User: The target is a LysR family transcriptional regulator from Gammaproteobacteria.

Target sequence: MNLTIRQFRAFLAVADLRSFTAASKYLCITQGAVSGLINEMESQMEVSLFDRTSRVVKLSPDGEKFLPAAMRVVEEFQRAENYARDLKEIKKSLVRVVGAPQPIDRKSV

Starting nanobody, numbered sequentially along the chain: QVQLVESGGGLVQVGGSLRLSCVVSGSIDIIPGMGWYRQAPGKRREMVADILRSGYTRYAGSVKGRFTISRDNAKKTSYLQMNNVKPEDTGVYYCRLSLIDSYWGQGTQVTVSS

Here is the predicted structure of the unmutated complex.
């Protein structure tokens, strides 16, 4: 199994917004790309995450059970990205102390 | 540009109640998932409650049964009703927007006193 963060983000966007079109606009990719990410995720998990019998976008029972885990994954990935930015800012600050004074660009929470 | 403004924080006695509000403003038509996180000094920011646009909610185990999240899509507002508060509920409460690219407010301080 080889799930990707892009697949998790696509799943959450569709689940949250209840619209493939709204999710595609939010993610700045095509609706076909959103569908492809979700189809690949479902294929690897061997489950359906959305109810295909409904005219409205709706999570399947497995999709509802998976939602909390998917939210946690995206949340922790974002925390890791913020930490990586903090490491970058510390490195830039150390270089500036050796070379020349410059303001620190930004800090993350 | 999207802005989140929290309000309703303050001092509350153990066992008391407090209601937090978060208003979303700016150029956004469809408000995605909304939620509340909190951070005590020296601790990681932790999830308190989330509510999706569909109405689906989730809660941290430590607040389940005591806190209630709701949203008013017309007012672009999320509410966190905090009942039967405990000392461990003390912290800065942040409103968040989006499950995937979280946007955060400035936070509102909640202090639970004995």
């Amino acid at each position: 199994m080889n799930l990707t963060i892009r697949q998790f983000r696509a799943f959450l966007a569709v689940a949250d917004l209840r619209s493939f079109t709204a999710a595609s606009k939010y993610l700045c990719i095509t609706q076909g790309a959103v569908s492809g990410l979700i189809n690949e995720m479902e294929s690897q998990m061997e489950v359906s995450l959305f109810d295909r019998t409904s005219r409205v976008v709706k999570l399947s029972p497995d999709g509802e059970k998976f939602l909390p885990a998917a939210m946690r994954v995206v949340e922790e990935f974002q925390r890791a990205e913020n930490y990586a930015r903090d490491l970058k800012e510390i490195k830039k600050s150390l270089v500036r102390v050796v070379g020349a004074p410059q303001p620190i660009d930004r800090k993350s929470v | 540009q999207v802005q989140l403004v929290e309000s309703g924080g303050g001092l509350v006695q153990v066992g008391g109640s407090l209601r937090l509000s978060c208003v979303v403003s700016g150029s956004i038509d469809i408000i995605p998932g909304m939620g509340w996180y909190r951070q005590a000094p020296g601790k990681r920011r932790e999830m308190v409650a989330d509510i999706l646009r569909s109405g689906y909610t989730r809660y941290a185990g430590s607040v389940k049964g005591r806190f209630t999240i709701s949203r008013d899509n017309a007012k672009k507002t999320s509410y966190l009703q905090m009942n039967n508060v405990k000392p461990e509920d003390t912290g800065v409460y942040y409103c968040r927007l989006s499950l995937i690219d979280s946007y955060w407010g400035q936070g509102t301080q909640v202090t639970v006193s004995s």

Model: Every structure and effect here comes from computational prediction, with nothing measured in a lab.

User: What does changing the binder's arginine 58 to lysine, in CDR2, do?

Model: It is predicted to weaken binding. Arg58 lies against the target's Met71 and forms a salt bridge with Glu75, while the mutant cannot be placed reliably. Lysine keeps the charge, so arginine's reach or flat guanidinium group may matter.

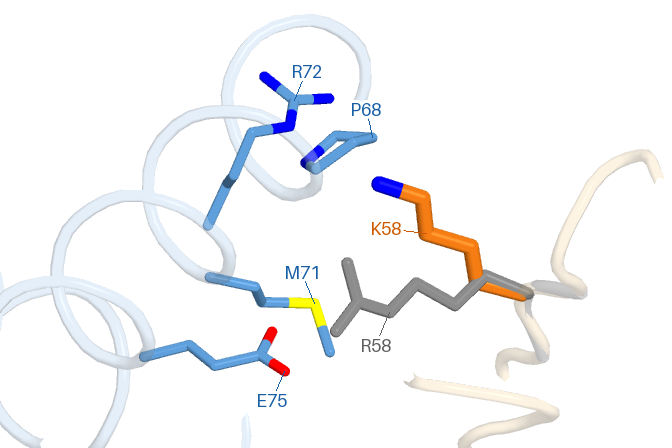
Arginine 58 to lysine, overlaid on the incumbent's pose near Met71 and Glu75, with the old side chain gray, the new orange and target residues blue. These views use one predicted model apiece and draw its polar contacts as dashes; some don't hold up in repeat predictions, and the text doesn't count them.

User: And arginine 58 to glutamine?

Model: The predicted effect is negative, and the pose is uncertain. Glutamine can hydrogen-bond but has no charge to pair with the target's Glu75.

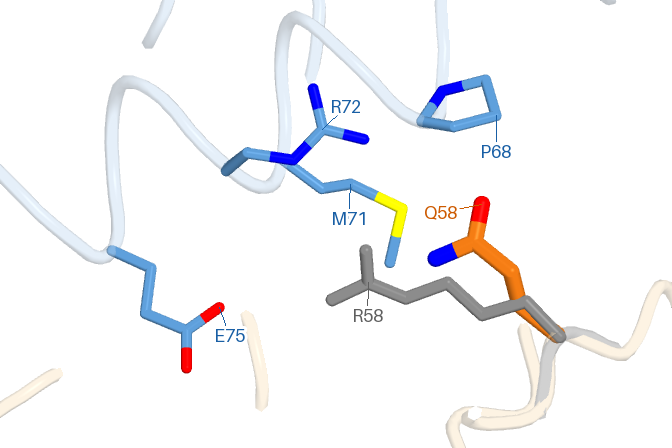
Arginine 58 to glutamine, overlaid on the incumbent's pose near Met71 and Glu75.

User: What about arginine 58 to threonine?

Model: This is predicted to destabilize the complex, with no dependable pose. Short, neutral threonine probably cannot reproduce either of arginine's contacts. The starting design remains the incumbent.

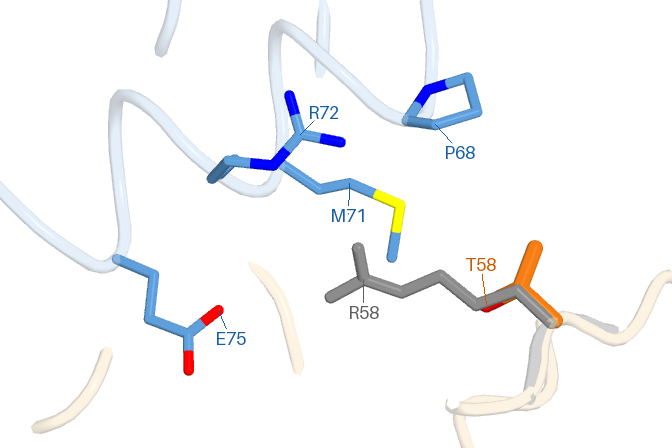
Arginine 58 to threonine, overlaid on the incumbent's pose near Met71 and Glu75.

User: In CDR1, how does proline 32 to isoleucine fare?

Model: The modelled interface deteriorates. Pro32 only grazes the target's Asp16, Leu17 and Tyr26, and the mutant's placement is unclear. Proline's rigid ring may help shape the loop.

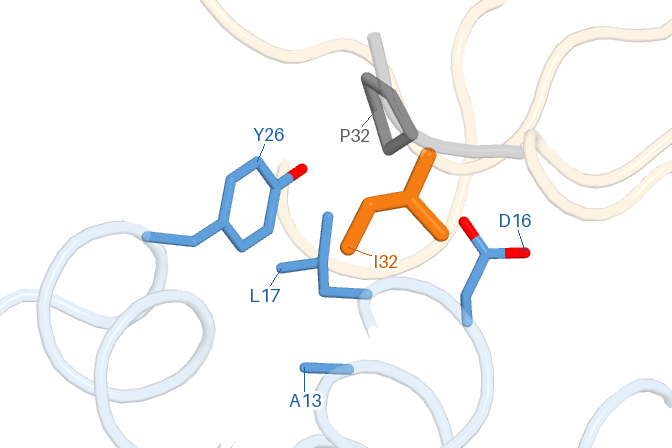
Proline 32 to isoleucine, with the target's Asp16, Leu17 and Tyr26.

User: And isoleucine 30 to phenylalanine, in the same loop?

Model: It is predicted to be harmful. Ile30 brushes the target's Leu17 and Ala22, where an aromatic ring may be too bulky, though no trustworthy pose shows this.

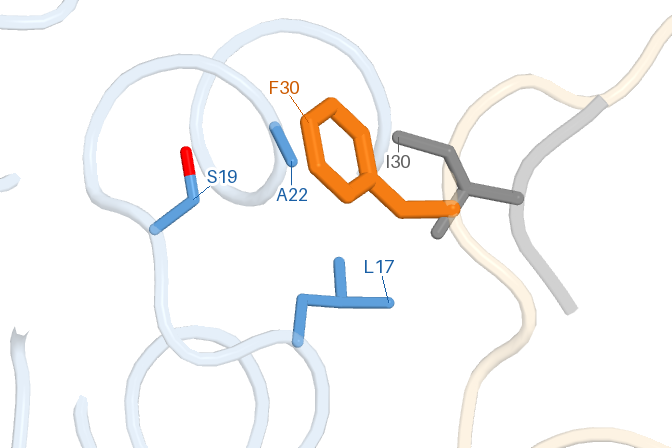
Isoleucine 30 to phenylalanine, with the target's Leu17, Ser19 and Ala22.

User: What happens with isoleucine 100 to phenylalanine, in CDR3?

Model: Binding is predicted to weaken. Ile100 nestles among the target's Arg9, Leu12, Ala13 and Tyr26, whereas the mutant finds no convincing position. Both side chains are hydrophobic, so shape is the likelier issue.

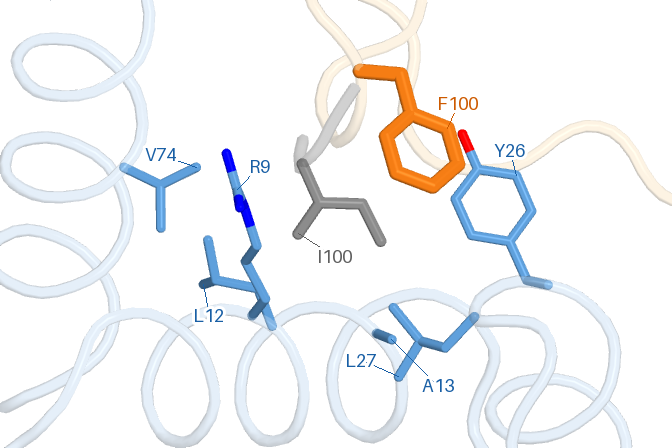
Isoleucine 100 to phenylalanine, overlaid on the incumbent's pose near Arg9, Leu12, Ala13 and Tyr26.

User: How about isoleucine 28 to leucine, in CDR1?

Model: The modelled interface improves greatly, making this the incumbent. Neither side chain touches the target consistently. Elsewhere, the binder's Arg53 meets the target's Leu17, Ser54 forms a backbone hydrogen bond with Asp16, and Arg96 hydrogen-bonds to Gln78. The effect seems indirect, perhaps through loop shape.

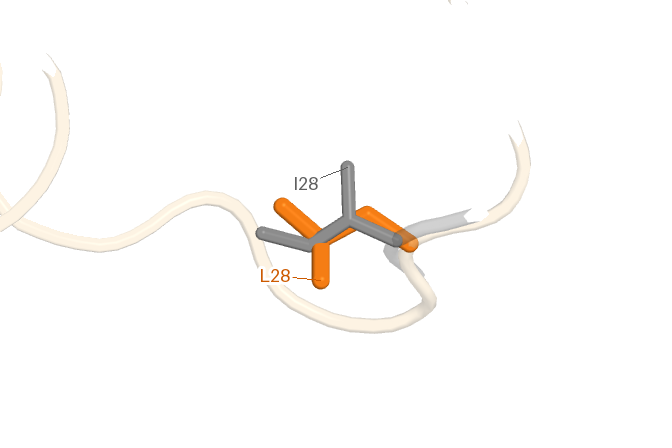
Isoleucine 28 to leucine, with no target residue close enough to draw.

User: What if CDR3 takes both leucine 99 to phenylalanine and aspartate 101 to asparagine?

Model: The pair is predicted to destabilize the complex severely. In the incumbent, Leu99's backbone hydrogen-bonds to the target's Gln78, and Asp101 forms a salt bridge with Arg9. The mutant's pose is unresolved. Losing that charge could matter, but the replacements cannot be judged separately.

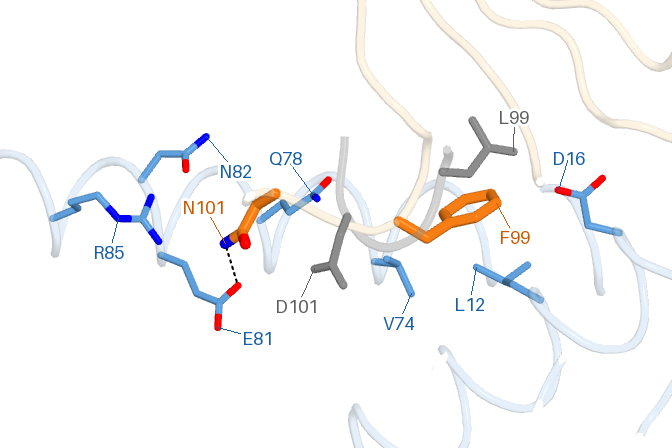
Leucine 99 to phenylalanine and aspartate 101 to asparagine, with target residues including Leu12, Gln78 and Arg85.

User: And tyrosine 56 to histidine, in CDR2?

Model: The predicted effect is strongly negative, leaving no reliable pose. Tyr56 covers the target's Leu67 and Met71, a greasy patch that probably suits the smaller, more polar histidine poorly.

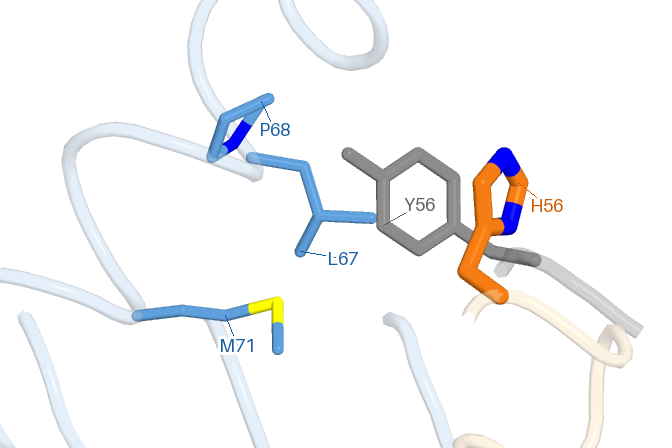
Tyrosine 56 to histidine, with the target's Leu67, Pro68 and Met71.

User: What about aspartate 50 to alanine, in CDR2, together with leucine 99 to phenylalanine?

Model: This mutant is predicted to strengthen binding and becomes the incumbent. Asp50 pressed against the target's Met71, which Ala50 only skims. Phe99 now rests on that methionine, without Leu99's backbone bond to Gln78. The binder's Arg96 takes over the Glu75 salt bridge from Arg58, which leaves Met71 and nears the like-charged Arg72. Exchanging a carboxylate for a ring beside methionine plausibly helps, but neither replacement earns the credit alone.

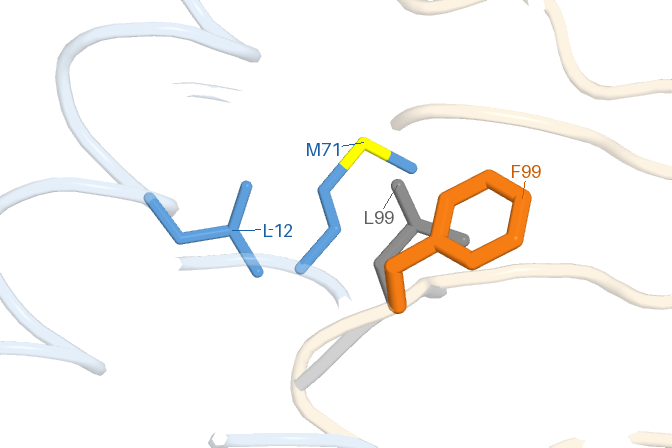
Leucine 99 to phenylalanine, with the target's Leu12 and Met71.

User: How does leucine 52 to tyrosine, in CDR2, turn out?

Model: The modelled interface deteriorates sharply. Tyrosine touches the target's Asp16 and Leu67 just as leucine does, but the binder's Ser54 loses its backbone bond to Asp16, Tyr56 leaves Leu67, and framework Tyr37 loses its packing against Glu75. The larger ring may displace its neighbours.

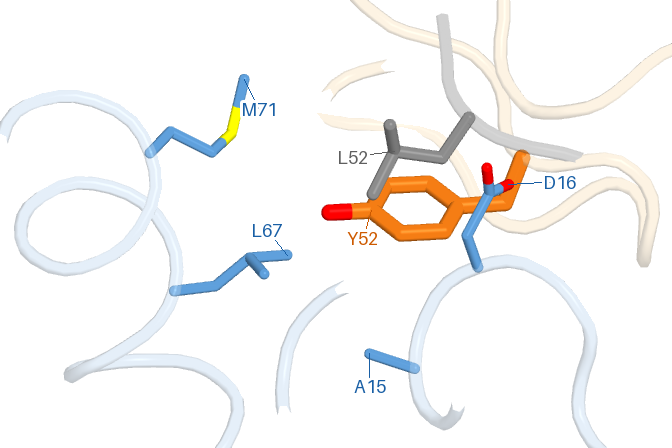
Leucine 52 to tyrosine, with the target's Asp16, Leu67 and Met71.

User: And nearby, serine 54 to asparagine?

Model: The replacement is predicted to be harmful. Asn54 keeps serine's contacts with the target's Asp16 and Arg18 and adds a hydrogen bond to Ala15's backbone. The binder's Leu52 reaches Met71 and Tyr56 reaches Pro68, although Tyr37 loses its packing against Glu75. These contacts do not readily explain the result.

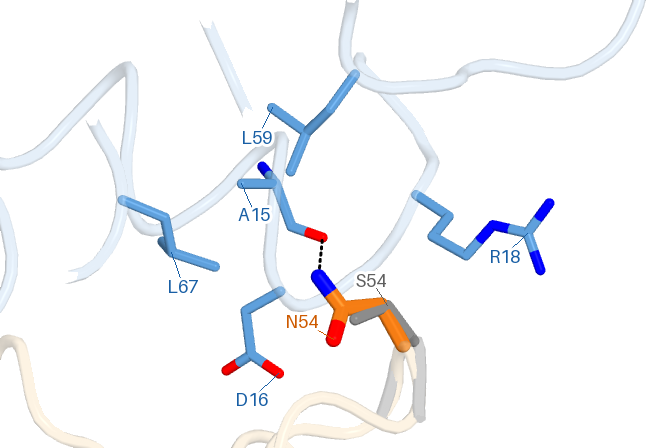
Serine 54 to asparagine, with the target's Ala15, Asp16 and Arg18.

User: What does glycine 33 to glutamate do in CDR1?

Model: It is predicted to weaken binding greatly. The backbone hydrogen bond to the target's Asp16 survives, but the pose shifts. CDR1 gains contacts with Leu17 and Tyr26, while the binder's Tyr37 loses Glu75 and Leu52 loses Leu67. Added bulk and negative charge near Asp16 are plausible causes.

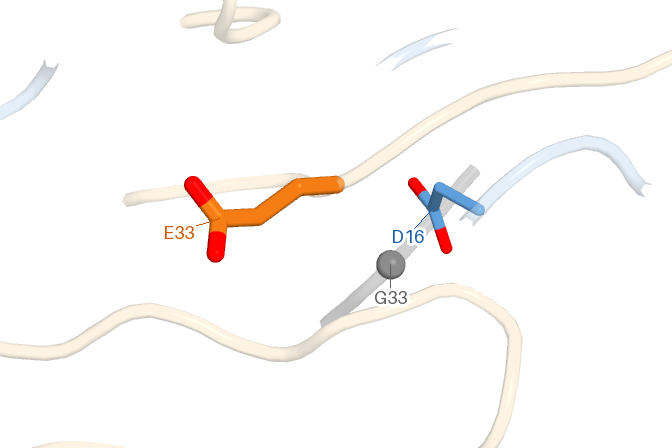
Glycine 33 to glutamate, with the target's Asp16.

User: And serine 98 to methionine, in CDR3?

Model: The predicted effect is positive, so this becomes the incumbent. Ser98 hydrogen-bonded to the target's Tyr26, and Met98 does so through its backbone. The binder shifts, bringing Leu28 against Tyr26, and Ile30 and Pro32 against Leu17, while Tyr37 loses Glu75 and Ser54 its backbone bond to Asp16. The hydrophobic packing may help, but the Glu33 mutant gains it too, so it cannot be the whole explanation.

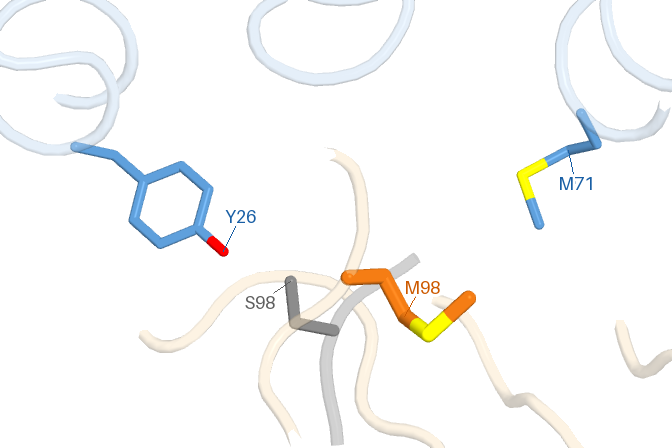
Serine 98 to methionine, with the target's Tyr26 and Met71.

User: What about phenylalanine 99 to methionine?

Model: The complex is predicted to be strongly destabilized. In the incumbent's pose, Phe99 spans the target's Leu12, Ala13, Asp16 and Met71, and its backbone bonds to Arg9. Met99 keeps only Leu12 and Ala13. The pose moves, and although the binder's Tyr56 gains Leu67, Ile30, Tyr37 and Arg58 lose packing. A broad, rigid ring seems to fill this site better than a flexible chain.

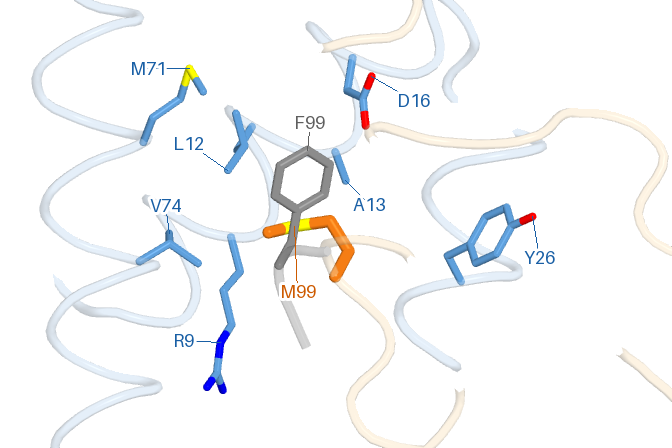
Phenylalanine 99 to methionine, with target residues including Leu12, Ala13, Asp16 and Met71.

User: And isoleucine 30 to methionine with aspartate 101 to threonine?

Model: Together they are predicted to be very harmful. Met30 keeps the target's Leu17 and adds Ala22. Asp101, though close to the like-charged Glu81, hydrogen-bonds to Gln78 and forms a salt bridge with Arg85, whereas Thr101 makes only glancing contacts. The binder's Tyr37 and Arg58 also lose packing. The missing charge is a reasonable suspect, but is not isolated.

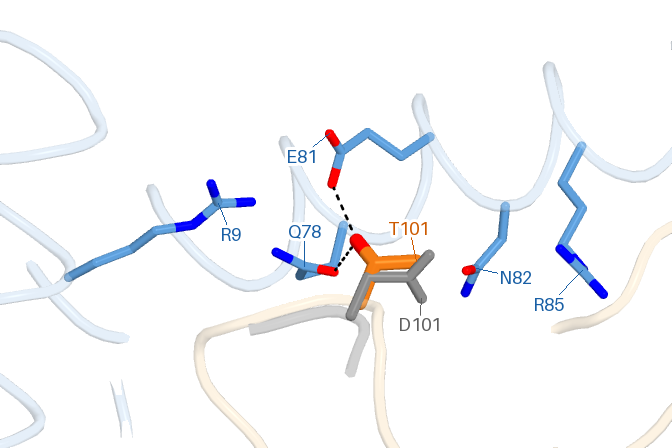
Aspartate 101 to threonine, with the target's Gln78, Glu81 and Arg85.

User: Which design is best overall?

Model: The one carrying isoleucine 28 to leucine, aspartate 50 to alanine, serine 98 to methionine and leucine 99 to phenylalanine. Its interface is confidently modelled, and it is predicted to bind far better than the starting nanobody.

Its sequence: QVQLVESGGGLVQVGGSLRLSCVVSGSLDIIPGMGWYRQAPGKRREMVAAILRSGYTRYAGSVKGRFTISRDNAKKTSYLQMNNVKPEDTGVYYCRLMFIDSYWGQGTQVTVSS

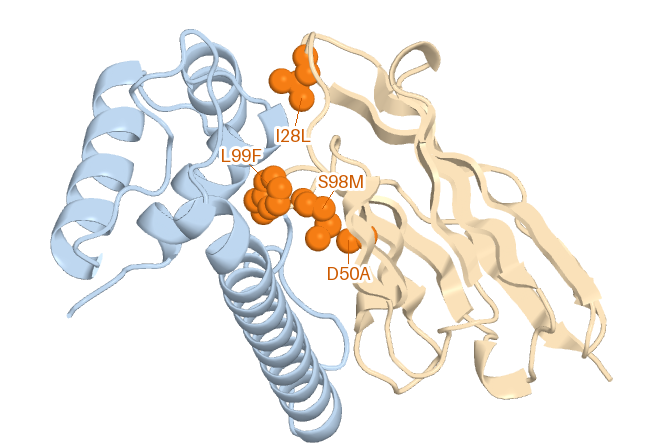
The final complex, with the target pale blue, the binder pale orange and the side chains that differ from the start as orange spheres.

User: What does this target want from a binder?

Model: The predictions favor closely fitted hydrophobic side chains: an aromatic Phe99 across the target's Leu12, Ala13 and Met71, Leu52 against Leu67, and Tyr56 beside Pro68. Around the target's Leu17 and Tyr26, they favor the binder's Leu28, Ile30, Pro32, Met98 and Ile100. Ala50 is supported only alongside Phe99.

Among polar contacts, they favor backbone hydrogen bonds from the binder's Gly33 and Arg53 to the target's Asp16, Arg58 paired with Glu75, Arg96 bonded to Gln78 and, more tentatively, an acidic residue at 101 facing Arg85.

They disfavor aromatic rings at binder positions 30, 52 and 100, isoleucine at 32, glutamate at 33, asparagine at 54, histidine at 56, methionine at 99, and shorter side chains at 58, even positively charged lysine.